# Changing a minibinder against a MucR family regulator

The target is a MucR family transcriptional regulator from Telmatospirillum sp., possibly a single domain of it: APAVSIRKSVRPDAITCLECGKELSMLKRHIATDHGLSPAEYRAKWSLPSDYPMTAPDYAARRSELALKIGLGRKPTPEVAEVKVRKPRAKKKV

The starting design is a 74-residue minibinder: SKKREIQRLLEELKRLMKRKKASDDLVMFLKHVMFYVADGEYYDALVDLKIMLYLARNDPEIRRGIEKIIRKIQ

Structure prediction before any mutation:
């Protein structure tokens, strides 16, 4: 059973780990270190949607907005930003 | 070590920002820089530090603290 309800686990400023109930702003590191889970394994274990956030939503949105405003390019590893081929459901659409 | 020195500078910047009642955005980004440095994710730390330079554009003392950390990472 999850430490908190899944609906309540994502707040604008924090994500609560379903394994242990810790409130964090960045979940990926915590679940790897403390629970031995990748994001994919964690989402599968708790039946979470593929877009369930690994980072507090306020931070992620603000970072994206400000990075664009100040002219920073995409991260060197842009896989999380979907730049590399938008929609797998439409493979060769574009 | 370099990592310990960077973390010391981040704690120094945290105290400065607290004294100056820095904006919620600045505090939020500093917290994430500290997470990135602890994980060895220096590229993402630099991205957030550059964002912080913009957010602190009207505070030379805070900007100087941020720049010191950037120089240490690079």
């Amino acid at each position: 059973a999850p430490a908190v309800s899944i609906r309540k686990s994502v707040r604008p400023d924090a994500i609560t780990c379903l394994e242990c109930g810790k409130e964090l702003s960045m979940l990926k590191r915590h679940i790897a270190t403390d629970h031995g889970l990748s994001p994919a394994e964690y989402r599968a274990k708790w039946s979470l949607p593929s877009d369930y956030p690994m980072t507090a939503p306020d931070y992620a949105a603000r970072r994206s907005e400000l990075a664009l405003k100040i002219g920073l390019g995409r991260k060197p590893t842009p896989e999380v930003a979907e730049v590399k081929v938008r929609k797998p459901r439409a493979k060769k659409k574009v | 070590s370099k990592k310990r020195e960077i973390q010391r500078l981040l704690e120094e910047l945290k105290r400065l920002m607290k004294r100056k009642k820095a904006s919620d955005d600045l505090v939020m980004f500093l917290k994430h820089v500290m997470f990135y440095v602890a994980d060895g994710e220096y590229y993402d730390a630099l991205v957030d530090l550059k964002i912080m330079l913009y957010l602190a554009r009207n505070d030379p003392e805070i900007r100087r603290g941020i720049e010191k950390i950037i120089r240490k990472i690079q």

All structures and effects on binding described here are computed, not measured.

The site combines a helical stretch of the target, bearing Y59, R62, R63, L66, A67, K69 and I70, with nearby S25, M26, R29 and L72. The binder meets it with its second and third helices. Binder F29, I51, Y54 and L55 gather around target L66, while binder D25, D39, D44 and D48 pair with target arginines. Each mutant is compared with the baseline, the best design so far.

## Y43G and D48I

Y43G with D48I is predicted to be strongly deleterious. Binder Y43 only grazes target R74, but D48 hydrogen-bonds to target Y59 and forms a salt bridge with R63. Isoleucine can do neither, which may explain why the mutant has no reliable pose.

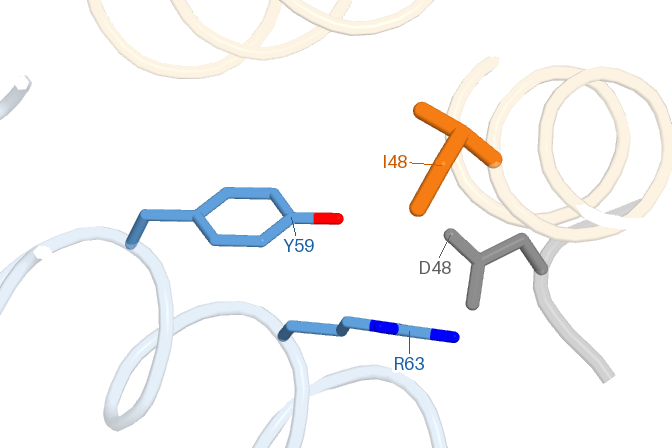
D48I beside target Y59 and R63, with the old side chain gray, the new one orange and target residues blue. These views use one predicted model apiece and draw its polar contacts as dashes; the text follows the consensus of the predictions, so the two can differ.

## D25H, F35M and D44I

With D25H, F35M and D44I, the modelled interface deteriorates sharply. Binder D25 and D44 give up the charges that pair with target R62 and R63, and a flexible chain replaces the ring against target M26. No dependable pose remains to separate these effects.

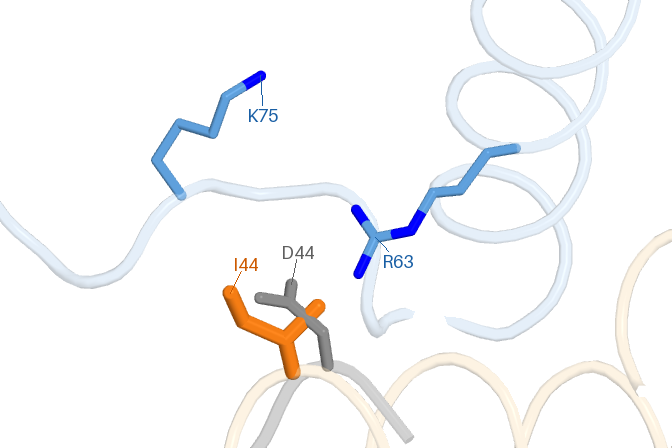
D44I with target R63 and K75.

## F35Y, Y36E and V47P

The F35Y, Y36E and V47P mutant is less likely to bind, by the model. Binder residue 35 moves from target M26 to E23 and L24, and E36 only brushes M26. Proline, a poor fit within helices, loses valine's packing on target R63. Binder D44 switches from target R63 to R29, suggesting a shifted pose.

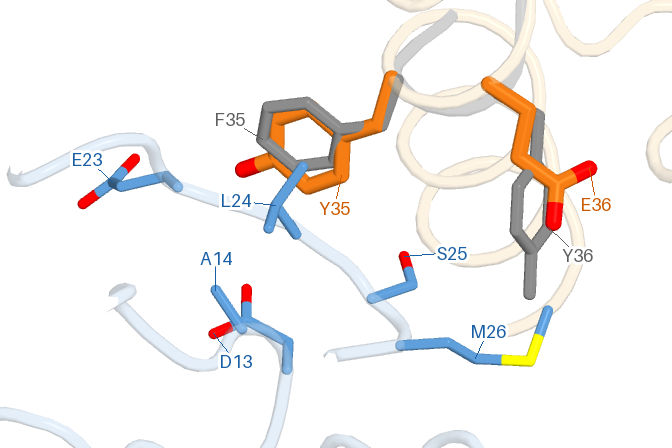
F35Y and Y36E with target D13, A14 and E23 to M26, the old binder laid onto the new pose.

## F29V and Y54M

Combining F29V and Y54M is predicted to be highly deleterious. In the baseline, binder F29 lies against target Y59, R62, R63 and L66, and Y54 against L66, K69 and I70. The mutant cannot be placed with confidence, perhaps because two broad aromatic surfaces disappear together.

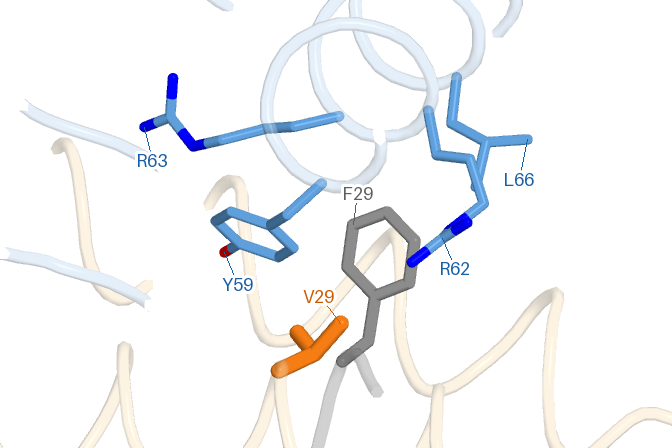
F29V with target Y59, R62, R63 and L66.

## D39G, D48P and Y54H

D39G, D48P and Y54H make binding much less likely, by the model. The binder loses the acids facing target R29 and R63 and has a smaller ring for target L66. Glycine and proline may also unsettle its helices. The resulting pose is uncertain.

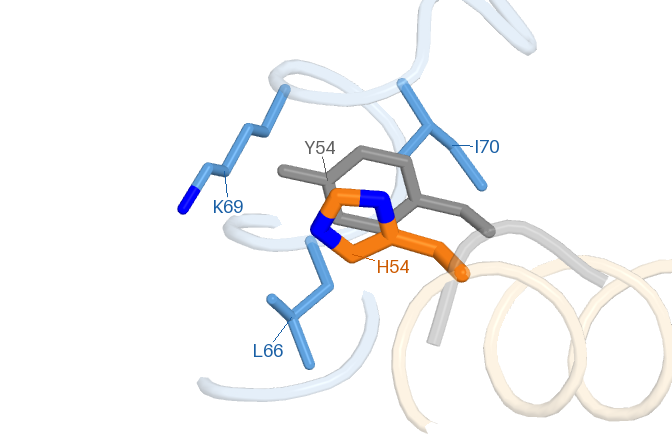
Y54H with target L66, K69 and I70.

## Y43E, D48W and I51L

The modelled interface deteriorates greatly under Y43E, D48W and I51L, leaving no trustworthy pose. Bulky tryptophan cannot reproduce the salt bridge from binder D48 to target R63. Leucine also reshapes binder position 51, which rests against target R63, L66 and A67.

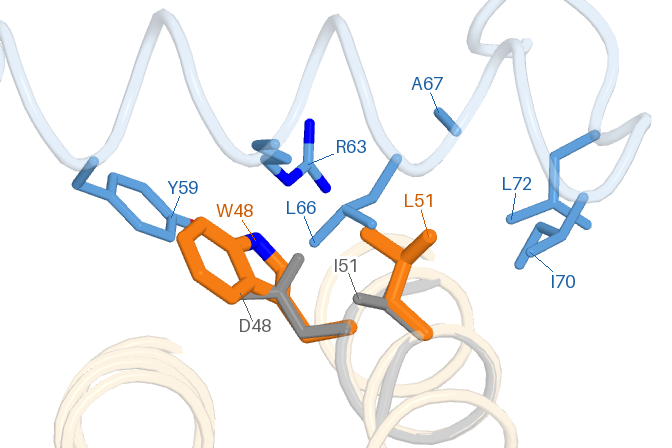
D48W and I51L laid onto the earlier pose, with target Y59, R63, L66, A67, I70 and L72.

## K50Y and L55R

K50Y together with L55R is predicted to be deleterious. Binder K50 and L55 pack against target L72 and L66, respectively. Placing a charge beside a leucine on this already basic surface is a plausible cost, though the mutant's pose is too uncertain to confirm it.

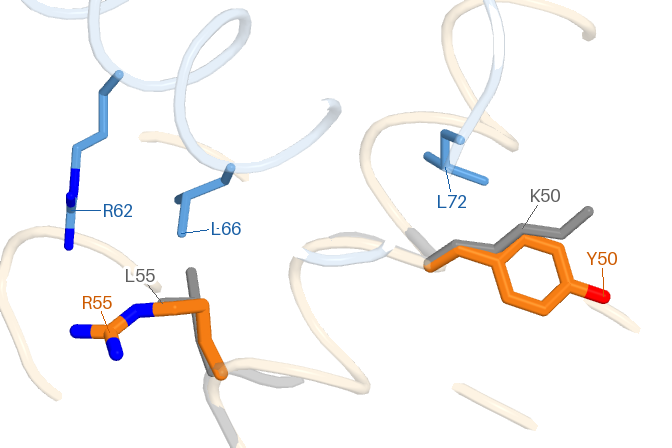
L55R and K50Y laid onto the earlier pose, with target R62, L66 and L72.

## D25Q and D39E

By the model, D25Q and D39E lower the likelihood of binding. Glutamine removes the binder's charge opposite target R62, while glutamate keeps the charge opposite target R29 but lengthens its reach. Without a settled pose, neither change can be singled out.

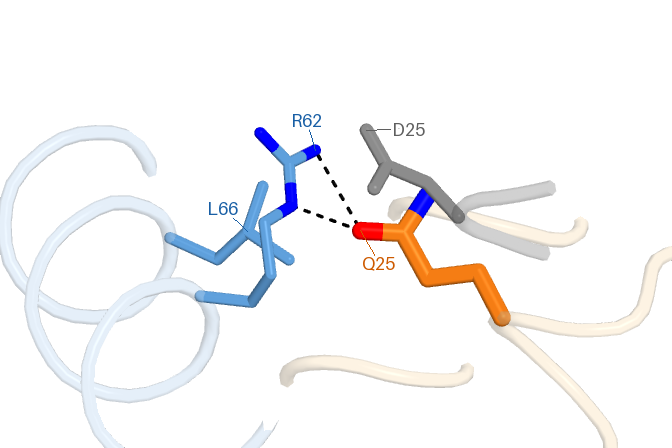
D25Q with target R62 and L66.

## F29K, D44Y and L55I

F29K, D44Y and L55I are predicted to be severely deleterious, and no convincing pose emerges. Lysine replaces the binder's ring between target R62 and R63, and tyrosine removes an acid that pairs with R63, so charge repulsion is a reasonable suspect. Isoleucine alters the shape offered to target L66.

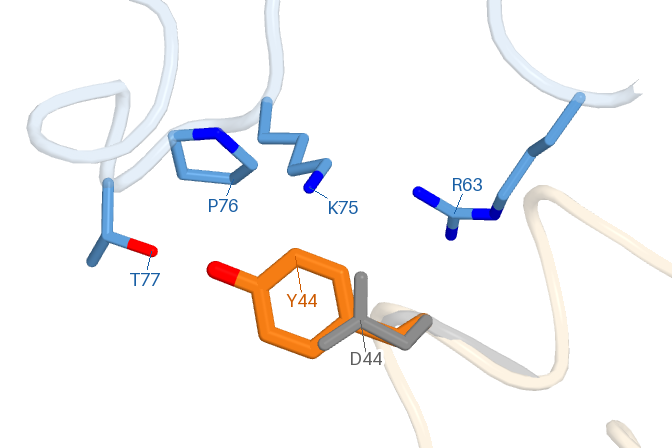
D44Y laid onto the earlier pose, with target R63, K75, P76 and T77.

## E11R, Y43G and D44N

The combination of E11R, Y43G and D44N is predicted to be neutral. Binder positions 11 and 43 make no lasting target contact in this mutant. N44 trades the salt bridge for hydrogen bonds to target R63, including its backbone, so a neutral polar group appears to suffice. Tolerance of Y43G here also points toward D48I as the liability in their earlier pairing.

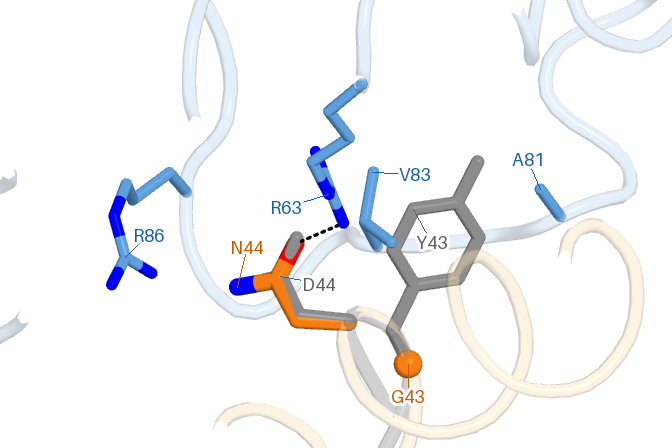
D44N and Y43G with target R63, A81, V83 and R86, the old binder laid onto the new pose.

## M17L, H32Y and K50M

With M17L, H32Y and K50M, the modelled interface improves. Binder Y32 keeps histidine's packing on target S25, M26 and Y59, reaches T55, and hydrogen-bonds to the S25 backbone. Binder K31 gains a hydrogen bond to target S25 too. M50 offers target L72 an uncharged partner, while L17 lies away from the interface. Fuller packing may explain the gain, and all three changes enter the baseline.

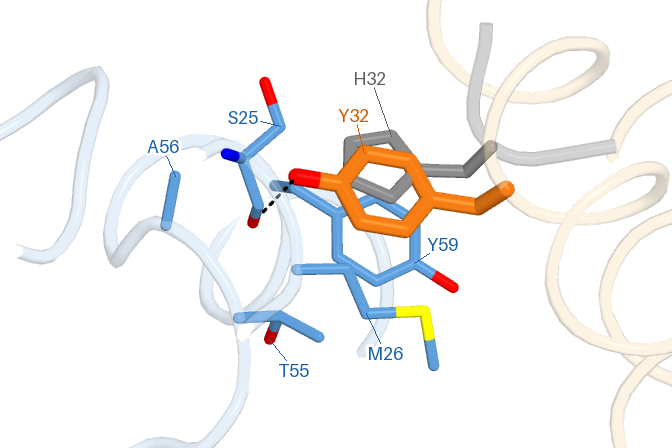
H32Y with target S25, M26, T55, A56 and Y59.

## D39Q, Y43I and D44S

The mutant carrying D39Q, Y43I and D44S is less likely to bind, by the model. Binder Q39 packs on target R29 without a salt bridge, S44 hardly reaches target R63, and I43 makes no steady contact. Unlike asparagine, serine may be too short at position 44.

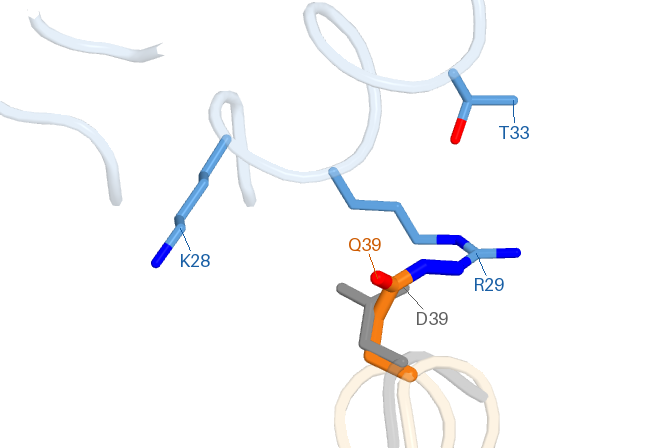
D39Q with target K28, R29 and T33.

## Y32R, D44L and I51V

Y32R, D44L and I51V cause a steep deterioration of the modelled interface, with no reliable pose. The binder loses its ring against target M26 and Y59, its polar partner at 44 for target R63, and some bulk against target L66 and A67. Any of these could contribute.

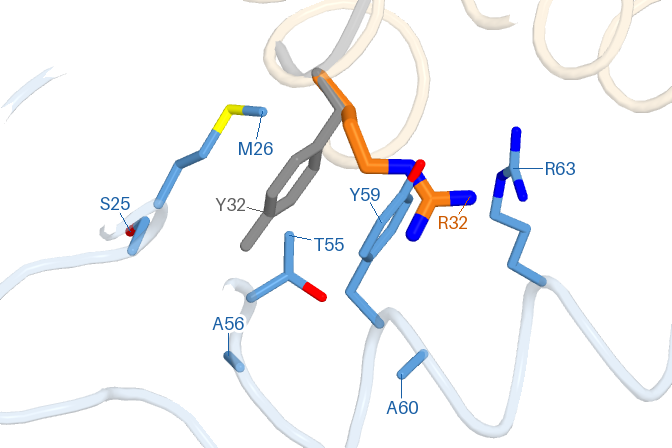
Y32R laid onto the earlier pose, with target S25, M26, T55, A56, Y59, A60 and R63.

## F29Y and D39W

Pairing F29Y with D39W is predicted to be strongly deleterious. Binder Y29 gains a hydrogen bond to the target R63 backbone but leaves R62, and W39 abandons target R29 for K28 and A32. Binder M28, K31 and I51 lose contacts with target R62, S25 and A67, respectively. The added bulk may displace the binder.

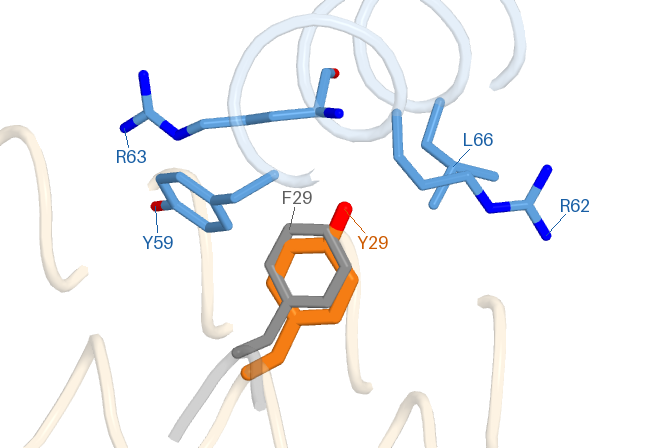
F29Y with target Y59, R62, R63 and L66.

## V33A, F35L and A38Q

V33A, F35L and A38Q are predicted to be beneficial and are carried into the baseline. Binder L35 packs on target M26 as phenylalanine did, so a ring seems unnecessary there. Neither A33 nor Q38 touches the target steadily, and the contacts do not explain the gain.

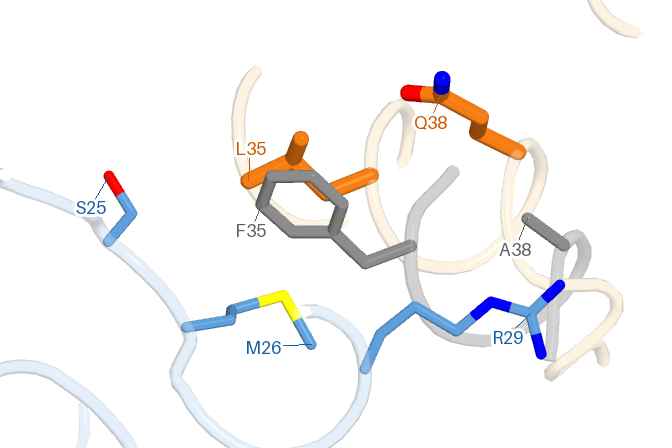
F35L and A38Q with target S25, M26 and R29.

## F29R, Y36H and M50L

After F29R, Y36H and M50L, binding is far less likely, by the model. Arginine, like lysine, puts a positive binder charge near target R62 and R63. The binder's partners for target M26 and L72 change as well, and the uncertain pose leaves the cause open.

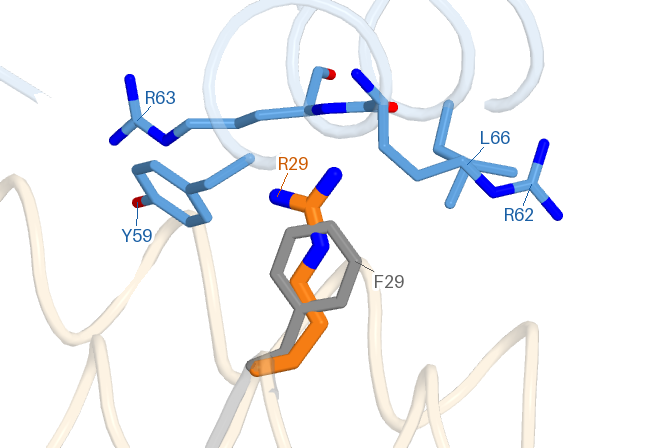
F29R laid onto the earlier pose, with target Y59, R62, R63 and L66.

## I6G and D39S

The modelled interface improves with I6G and D39S, and both join the baseline. Binder G6 has no steady target contact. S39 still packs on target R29 but gives up the salt bridge, while binder E41 forms a new one with target K28. This may compensate, although neither change is tested alone.

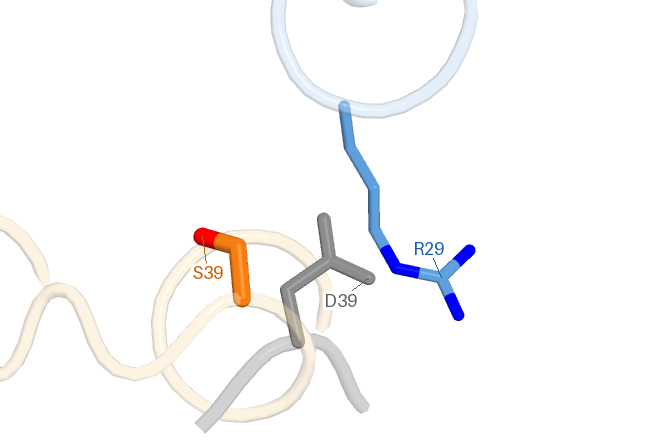
D39S with target R29.

## What the predictions favor

The best design carries I6G, M17L, H32Y, V33A, F35L, A38Q, D39S and K50M. It has a confidently modelled interface and is predicted to be much more likely to bind than the start.

Its sequence is: SKKREGQRLLEELKRLLKRKKASDDLVMFLKYAMLYVQSGEYYDALVDLMIMLYLARNDPEIRRGIEKIIRKIQ

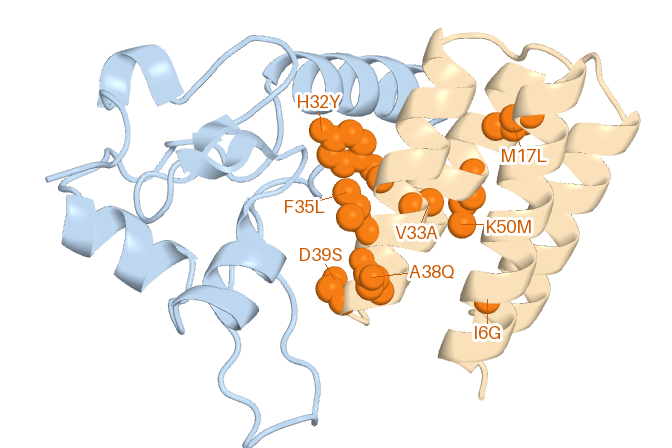
The final complex, with the target pale blue, the binder pale orange and changed side chains as orange spheres.

The predictions favor a hydrophobic center: binder F29, I51, Y54 and L55 around target L66, with M28 against target Y59 and R62. On the flanks, they favor binder Y32, L35 and Y36 against target M26, and M50 against target L72.

Binder D25 and D48 supply acids for target R62 and R63. Position 44 appears to need a polar group that reaches R63, such as aspartate or asparagine. Position 39 can be a small, neutral serine, with binder E41 pairing with target K28.

Because changes come in groups, the warnings are inferences. The predictions argue against replacing binder F29 or D48, placing positive charges at 29, 32 or 55, using hydrophobic side chains at 44, and introducing proline into the contact helices.